Engineer: The target is a copper resistance CopC family protein from Bacillaceae: MKESTPKEGEVIAQPIQEVTLIFETKVEQTSKITVLNSNGESIPLGNFVIEDDEMWATFLQPLENGDYKVNWTVIGGDGHPIDGHFSFTTS

The starting binder is a nanobody, numbered sequentially along its chain: EVKLVESGGGLVQPGGSLRLSCAASGSISNILIMGWYRQTPGKQRDLVADITSSGNAAYGDSVKGRFTISRDNTKNTVYLQMNSLKPEDTAVYYCYGRGGRGLFYWGQGTQVTVSS

The predicted pose of the binder on its target:
Amino acid sequence: MKESTPKEGEVIAQPIQEVTLIFETKVEQTSKITVLNSNGESIPLGNFVIEDDEMWATFLQPLENGDYKVNWTVIGGDGHPIDGHFSFTTS
Amino acid sequence: EVKLVESGGGLVQPGGSLRLSCAASGSISNILIMGWYRQTPGKQRDLVADITSSGNAAYGDSVKGRFTISRDNTKNTVYLQMNSLKPEDTAVYYCYGRGGRGLFYWGQGTQVTVSS
């Protein structure tokens, strides 16, 4: 993963509408994102979009203030999955 | 430069229907998602519905089963059919578009009022 919005450990004081991940290479369509709140519950996501080296998902509702964990899996061009995660906080 | 133009808002009785339209124009190569947010005074914008260029639609829980989003890619236009309207659907409805690399485009908004 080259970069994300939000960034690892970021504290965000403004409403956010999506999570976005950018990678060093093209992202395959079988890749995925999940977002968990501090209780481990999945946050409902709207459309999930993959375009070239970017993948992103919108939130169906505004996030409540708190800590969130983003789990992601990308499928590389060789078909091998690579997993990762990062966290952010809304306040 | 991209411009989004909404139409179709207005006053309607509870149980009634409205159809919103939003056309994108200008220097645009690819709008990956088009859709609608709505906002009441003092609150954040809520996602109503959006639709990808491939036709995948998502809906907010409060409008599922009542609203239908559709898209005409040849006209870069998105439509929102709103049925069984309730007073709580009263809001300003904003068309939006999302391109690659986090580029967002917003319309000026159209008022929808559901009142007897």

Where does it sit?

Analyst: Against the target's strands and neighbouring loops, where acidic E18, E51 and E54 lie near N47 and the aromatic W56. All three CDR loops and some framework residues take part. Every structure and binding effect here is a model prediction, not an experimental finding.

Engineer: What happens with D50Y and Y59R in the binder's CDR2, plus G102D in CDR3?

Analyst: Computed binding goes down sharply, with no reliable pose. Tyrosine replaces an aspartate that hydrogen-bonds to target N47, and D102 puts negative charge near target E18 and E54. Either could hurt, but neither is separated from Y59R.

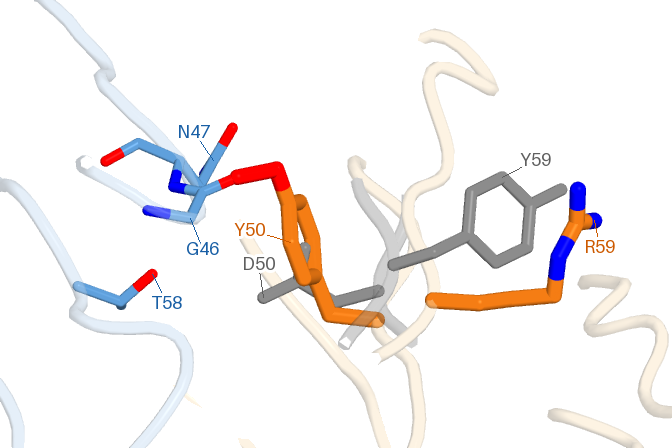
D50Y and Y59R near target G46, N47 and T58, with old side chains gray, new ones orange and target residues blue. Here and below, any dashes link polar atoms that lie close in one sampled model; the text follows the consensus of the predictions, so the two can differ.

Engineer: And I33L and M34V in CDR1, with G102R?

Analyst: Computed binding goes up, making this the running best. Where glycine offered no side chain, R102 forms a salt bridge with target E3 and a hydrogen bond to T5. Binder position 33 shifts its packing from target V49 and W56 to N47, while 34 still makes no lasting contact. The arginine is a plausible cause, though the replacements come together.

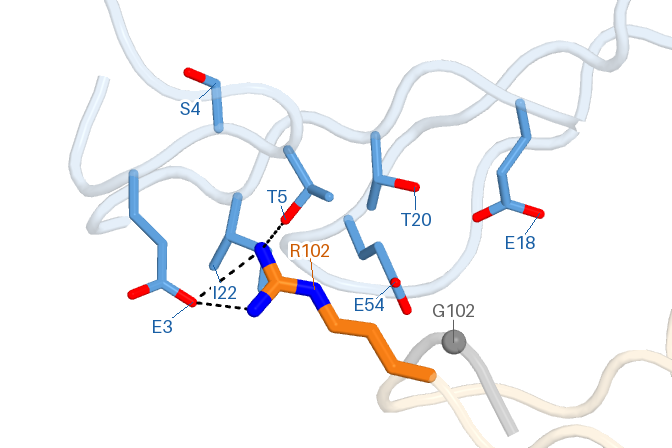
G102R with target E3, T5, E18 and E54.

Engineer: What about T52A, R98Y and G99E?

Analyst: They send computed binding far down and leave the pose uncertain. Binder R98 pairs with target E18 and E54, hydrogen-bonds to T20 and lies against W56. Tyrosine cannot make those salt bridges, and E99 adds acid nearby. T52A also trims a side chain touching target N47, so the cause may be shared.

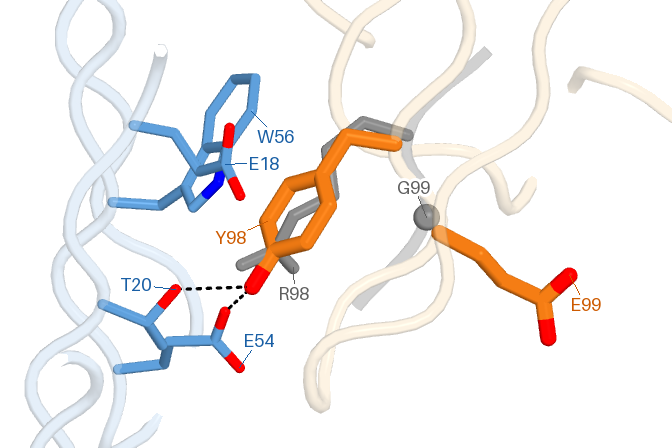
R98Y and G99E with target E18, T20, E54 and W56.

Engineer: How do L33Y, N56D and R102A fare?

Analyst: Computed binding goes down a long way. Binder Y33 reaches target V49 and hydrogen-bonds to T58, and D56 keeps the backbone bond to target N47. But A102 loses target E3 and T5, and binder F104 leaves E18. New contacts, including some elsewhere, apparently fail to compensate.

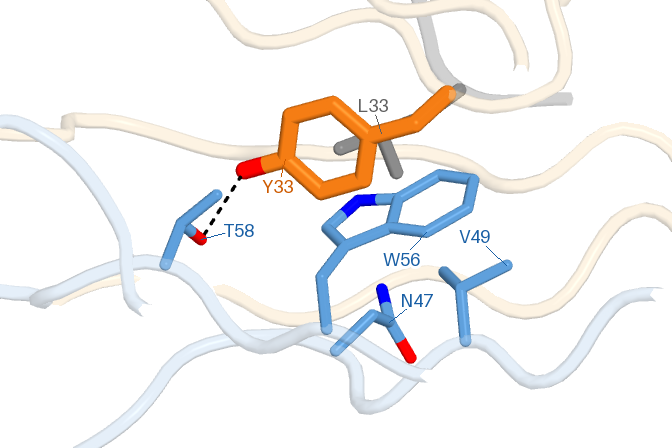
L33Y with target N47, V49, W56 and T58.

Engineer: What does R102I do alone?

Analyst: Computed binding goes down. Isoleucine rests against target T20 and I22 but gives up the bonds to E3 and T5. This suggests that arginine's charged, hydrogen-bonding tip is worth more here than hydrophobic packing.

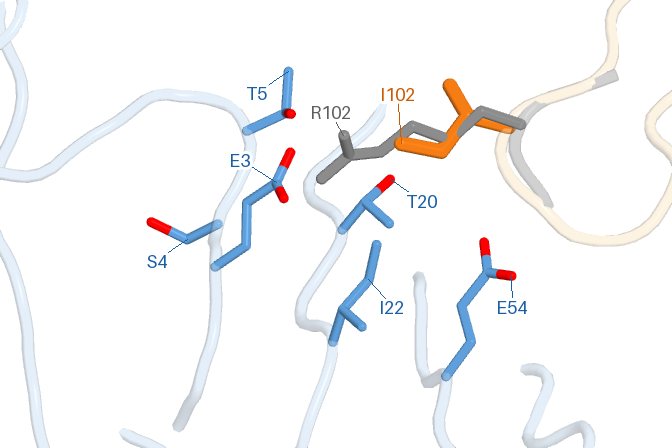
R102I with target E3, T5, T20 and I22.

Engineer: Suppose the variant has N56D, R98K and G99R.

Analyst: The result is a steep drop in computed binding, without a dependable pose. Lysine keeps the charge at binder position 98 but lacks arginine's flat, branched tip, which may be needed to engage target E18, E54 and T20 together. The other replacements could also be responsible.

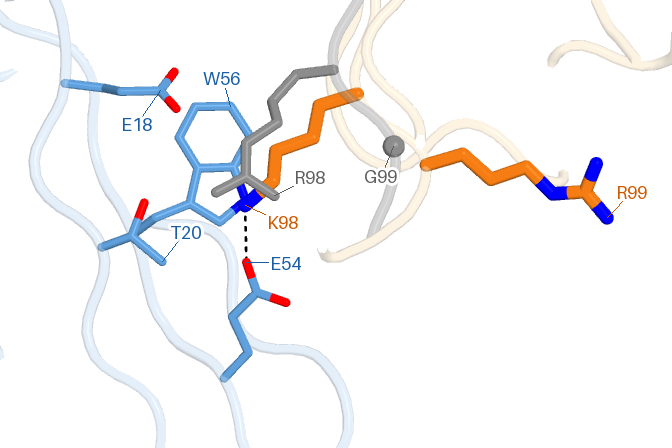
R98K and G99R with target E18, T20, E54 and W56.

Engineer: And N56S, G99Y and G100I?

Analyst: Computed binding holds about level, so the running best stays. Binder S56 keeps the backbone bond to target N47 and adds another hydrogen bond there. I100 meets target E51, and Y99 finds no steady partner. The two CDR3 glycines thus appear replaceable, at least in this combination.

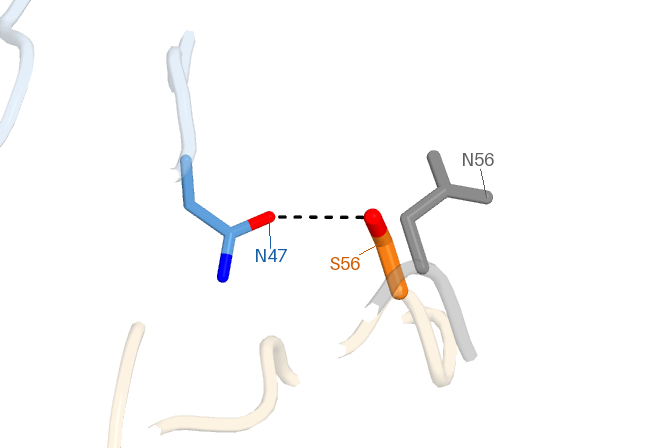
N56S beside target N47.

Engineer: What comes of Y59W, G99Q and R102K?

Analyst: Down goes computed binding, by a wide margin, and no trustworthy pose emerges. Binder Y59 and G99 only brush the target beforehand, whereas R102 holds target E3 and T5. The shorter lysine may not reproduce that hold, but its effect is not isolated.

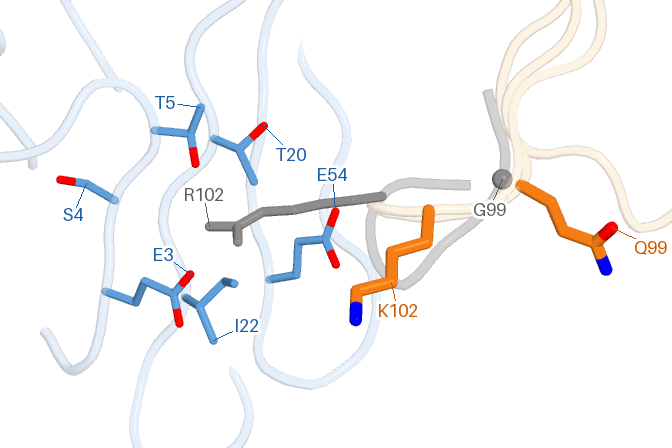
R102K and G99Q with target E3, T5, T20 and E54.

Engineer: How about S54G in CDR2?

Analyst: Computed binding is essentially unchanged, and the replacement is not kept. Neither serine nor glycine makes steady contact with the target, so the hydroxyl seems dispensable.

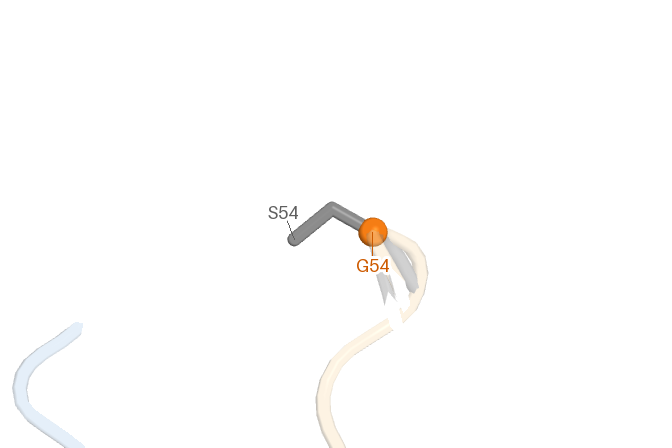
S54G, with no target residue close enough to draw.

Engineer: And R98V by itself?

Analyst: Computed binding goes down heavily, and the pose becomes unreliable. Short, uncharged valine cannot replace the bonds to target E18, E54 and T20. This single replacement shows the prediction's dependence on binder R98, and fits the losses in the variants carrying tyrosine or lysine there.

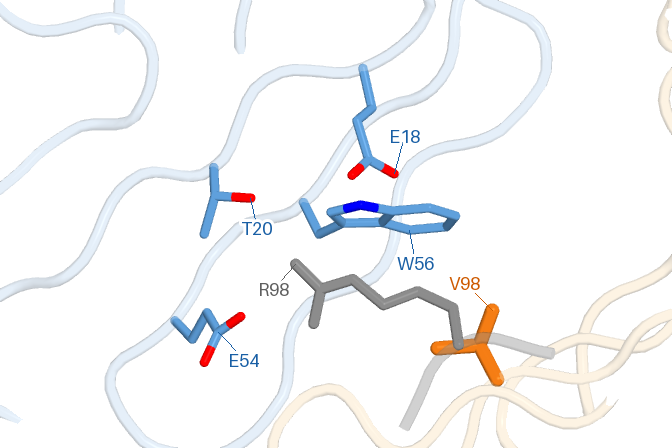
R98V with target E18, T20, E54 and W56.

Engineer: What does G100S change?

Analyst: Computed binding stays about the same, as does the running best. Glycine grazes target E54, and serine grazes E51 as well, without forming a definite bond.

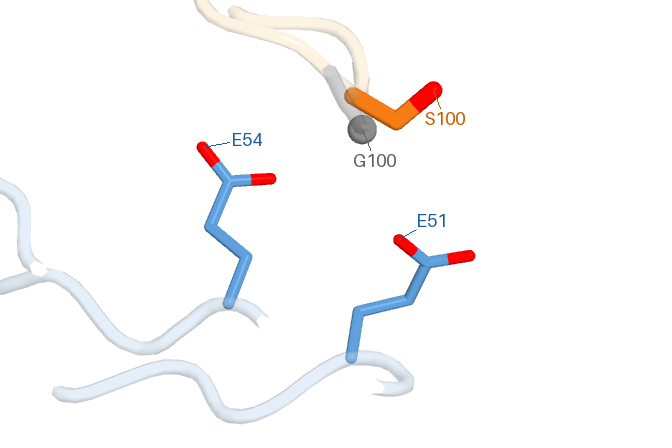
G100S near target E51 and E54.

Engineer: What about L32N, Y96D and R101V?

Analyst: This variant takes computed binding far down, with no credible pose. Polar asparagine replaces a leucine lying against target E51 and W56, and D96 brings acid near target E18. Binder R101 has a backbone bond to target E54, which valine could keep in principle, but positive charge is lost. The contributions cannot be separated.

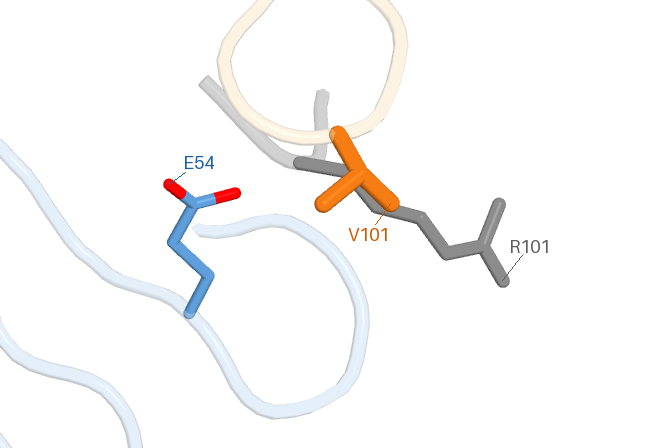
R101V near target E54, with the variant laid onto the earlier design's pose.

Engineer: And S53R, G100S and F104Y?

Analyst: Up goes computed binding, and all three join the running best. Binder Y104 keeps phenylalanine's packing against target E18 and adds a hydrogen bond, which its hydroxyl makes possible. Binder R53 brings positive charge into light contact with target E51. S100 only skims E54 and is neutral alone, so the other two are likelier contributors.

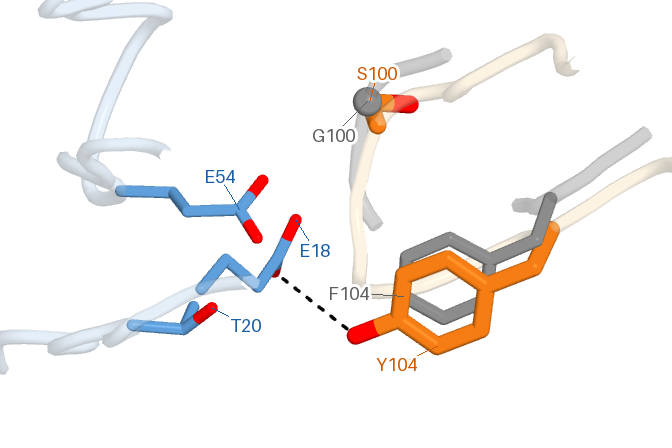
F104Y and G100S with target E18, T20 and E54.

Engineer: What if L33I, R53S and R102G restore the starting residues?

Analyst: Computed binding goes down. Binder I33 still touches target N47, but the contact with E51 from position 53 disappears, as do those with E3, T5 and T20 from 102. Binder S100 gains a hydrogen bond to target E51, among other shifts, yet that apparently does not offset losing two arginines.

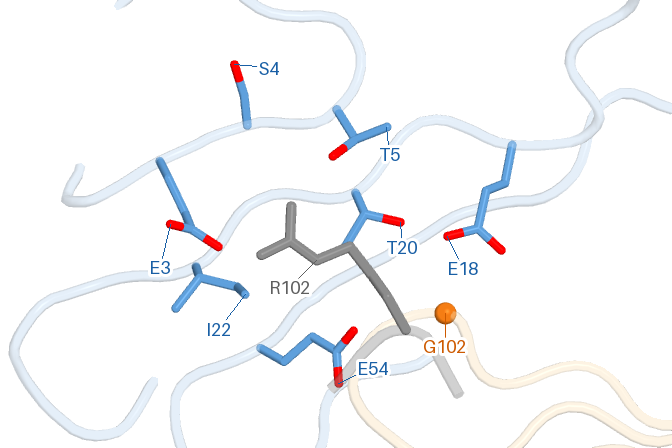
R102G with target E3, T5, T20 and E54.

Engineer: How does A57I in CDR2 do?

Analyst: It sends computed binding up and is carried into the running best. Alanine and isoleucine both make only glancing contact with target N47, so the contacts do not explain the gain.

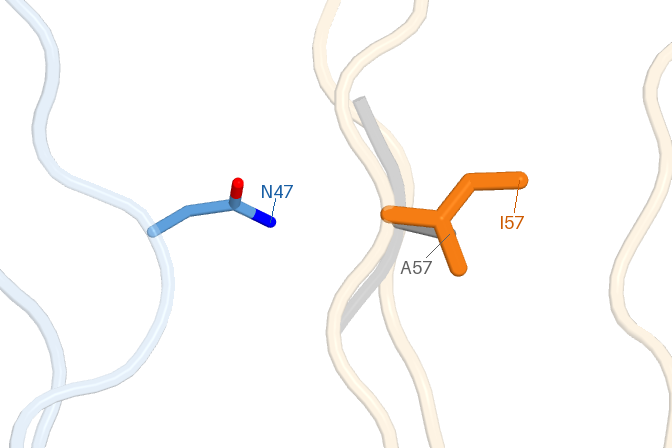
A57I beside target N47.

Engineer: And D50K, Y59M and R101I?

Analyst: Computed binding goes down drastically, leaving no convincing pose. K50 reverses the charge of a residue that hydrogen-bonds to target N47, and I101 cannot keep the salt bridge with target D53. Either might matter, as might losing the ring at binder position 59.

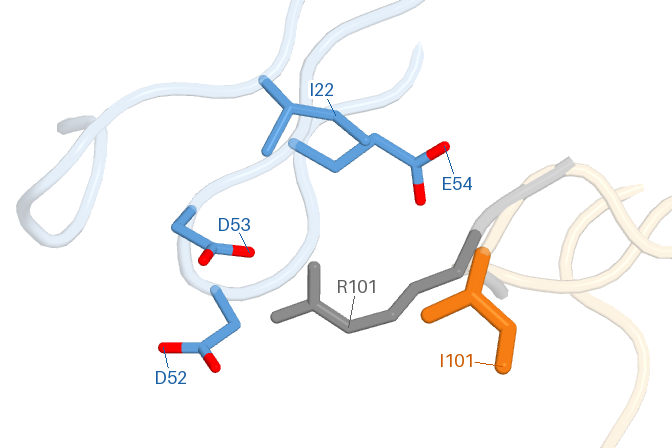
R101I near target I22, D53 and E54, with the variant laid onto the earlier design's pose.

Engineer: Which design is best overall?

Analyst: The one carrying I33L, M34V, S53R, A57I, G100S, G102R and F104Y: EVKLVESGGGLVQPGGSLRLSCAASGSISNILLVGWYRQTPGKQRDLVADITRSGNIAYGDSVKGRFTISRDNTKNTVYLQMNSLKPEDTAVYYCYGRGSRRLYYWGQGTQVTVSS

Its computed binding is far above the start's, and its interface is confidently predicted. In this model, binder R53 forms a salt bridge with target E51.

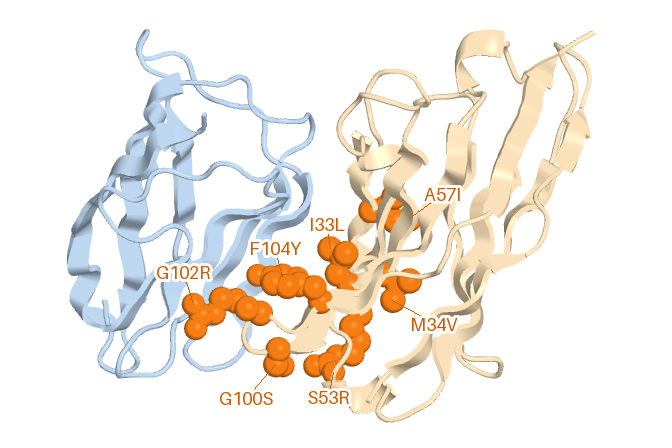
The whole final complex, target pale blue and binder pale orange, with side chains that differ from the start as orange spheres.

Engineer: So what does this target want from a binder?

Analyst: The predictions favor arginines facing its acidic residues: above all R98 for target E18 and E54, and R102 for target E3 and T5. Less directly supported are R101 for target D53, R53 for E51 and Y104 for E18. Isoleucine is favored over alanine at binder position 57, for unclear reasons.

The best model also has leucines at binder positions 32 and 33 against target W56, hydrogen bonds from D50 and N56 to target N47, and framework packing around target L60 and P62. Binder positions 54 and 100 tolerate small changes.

The predictions argue against trading R98 or R102 for hydrophobic side chains. Lysine at either position, added acid in CDR3 and replacing D50 or Y59 also look risky, though those appear only in combinations.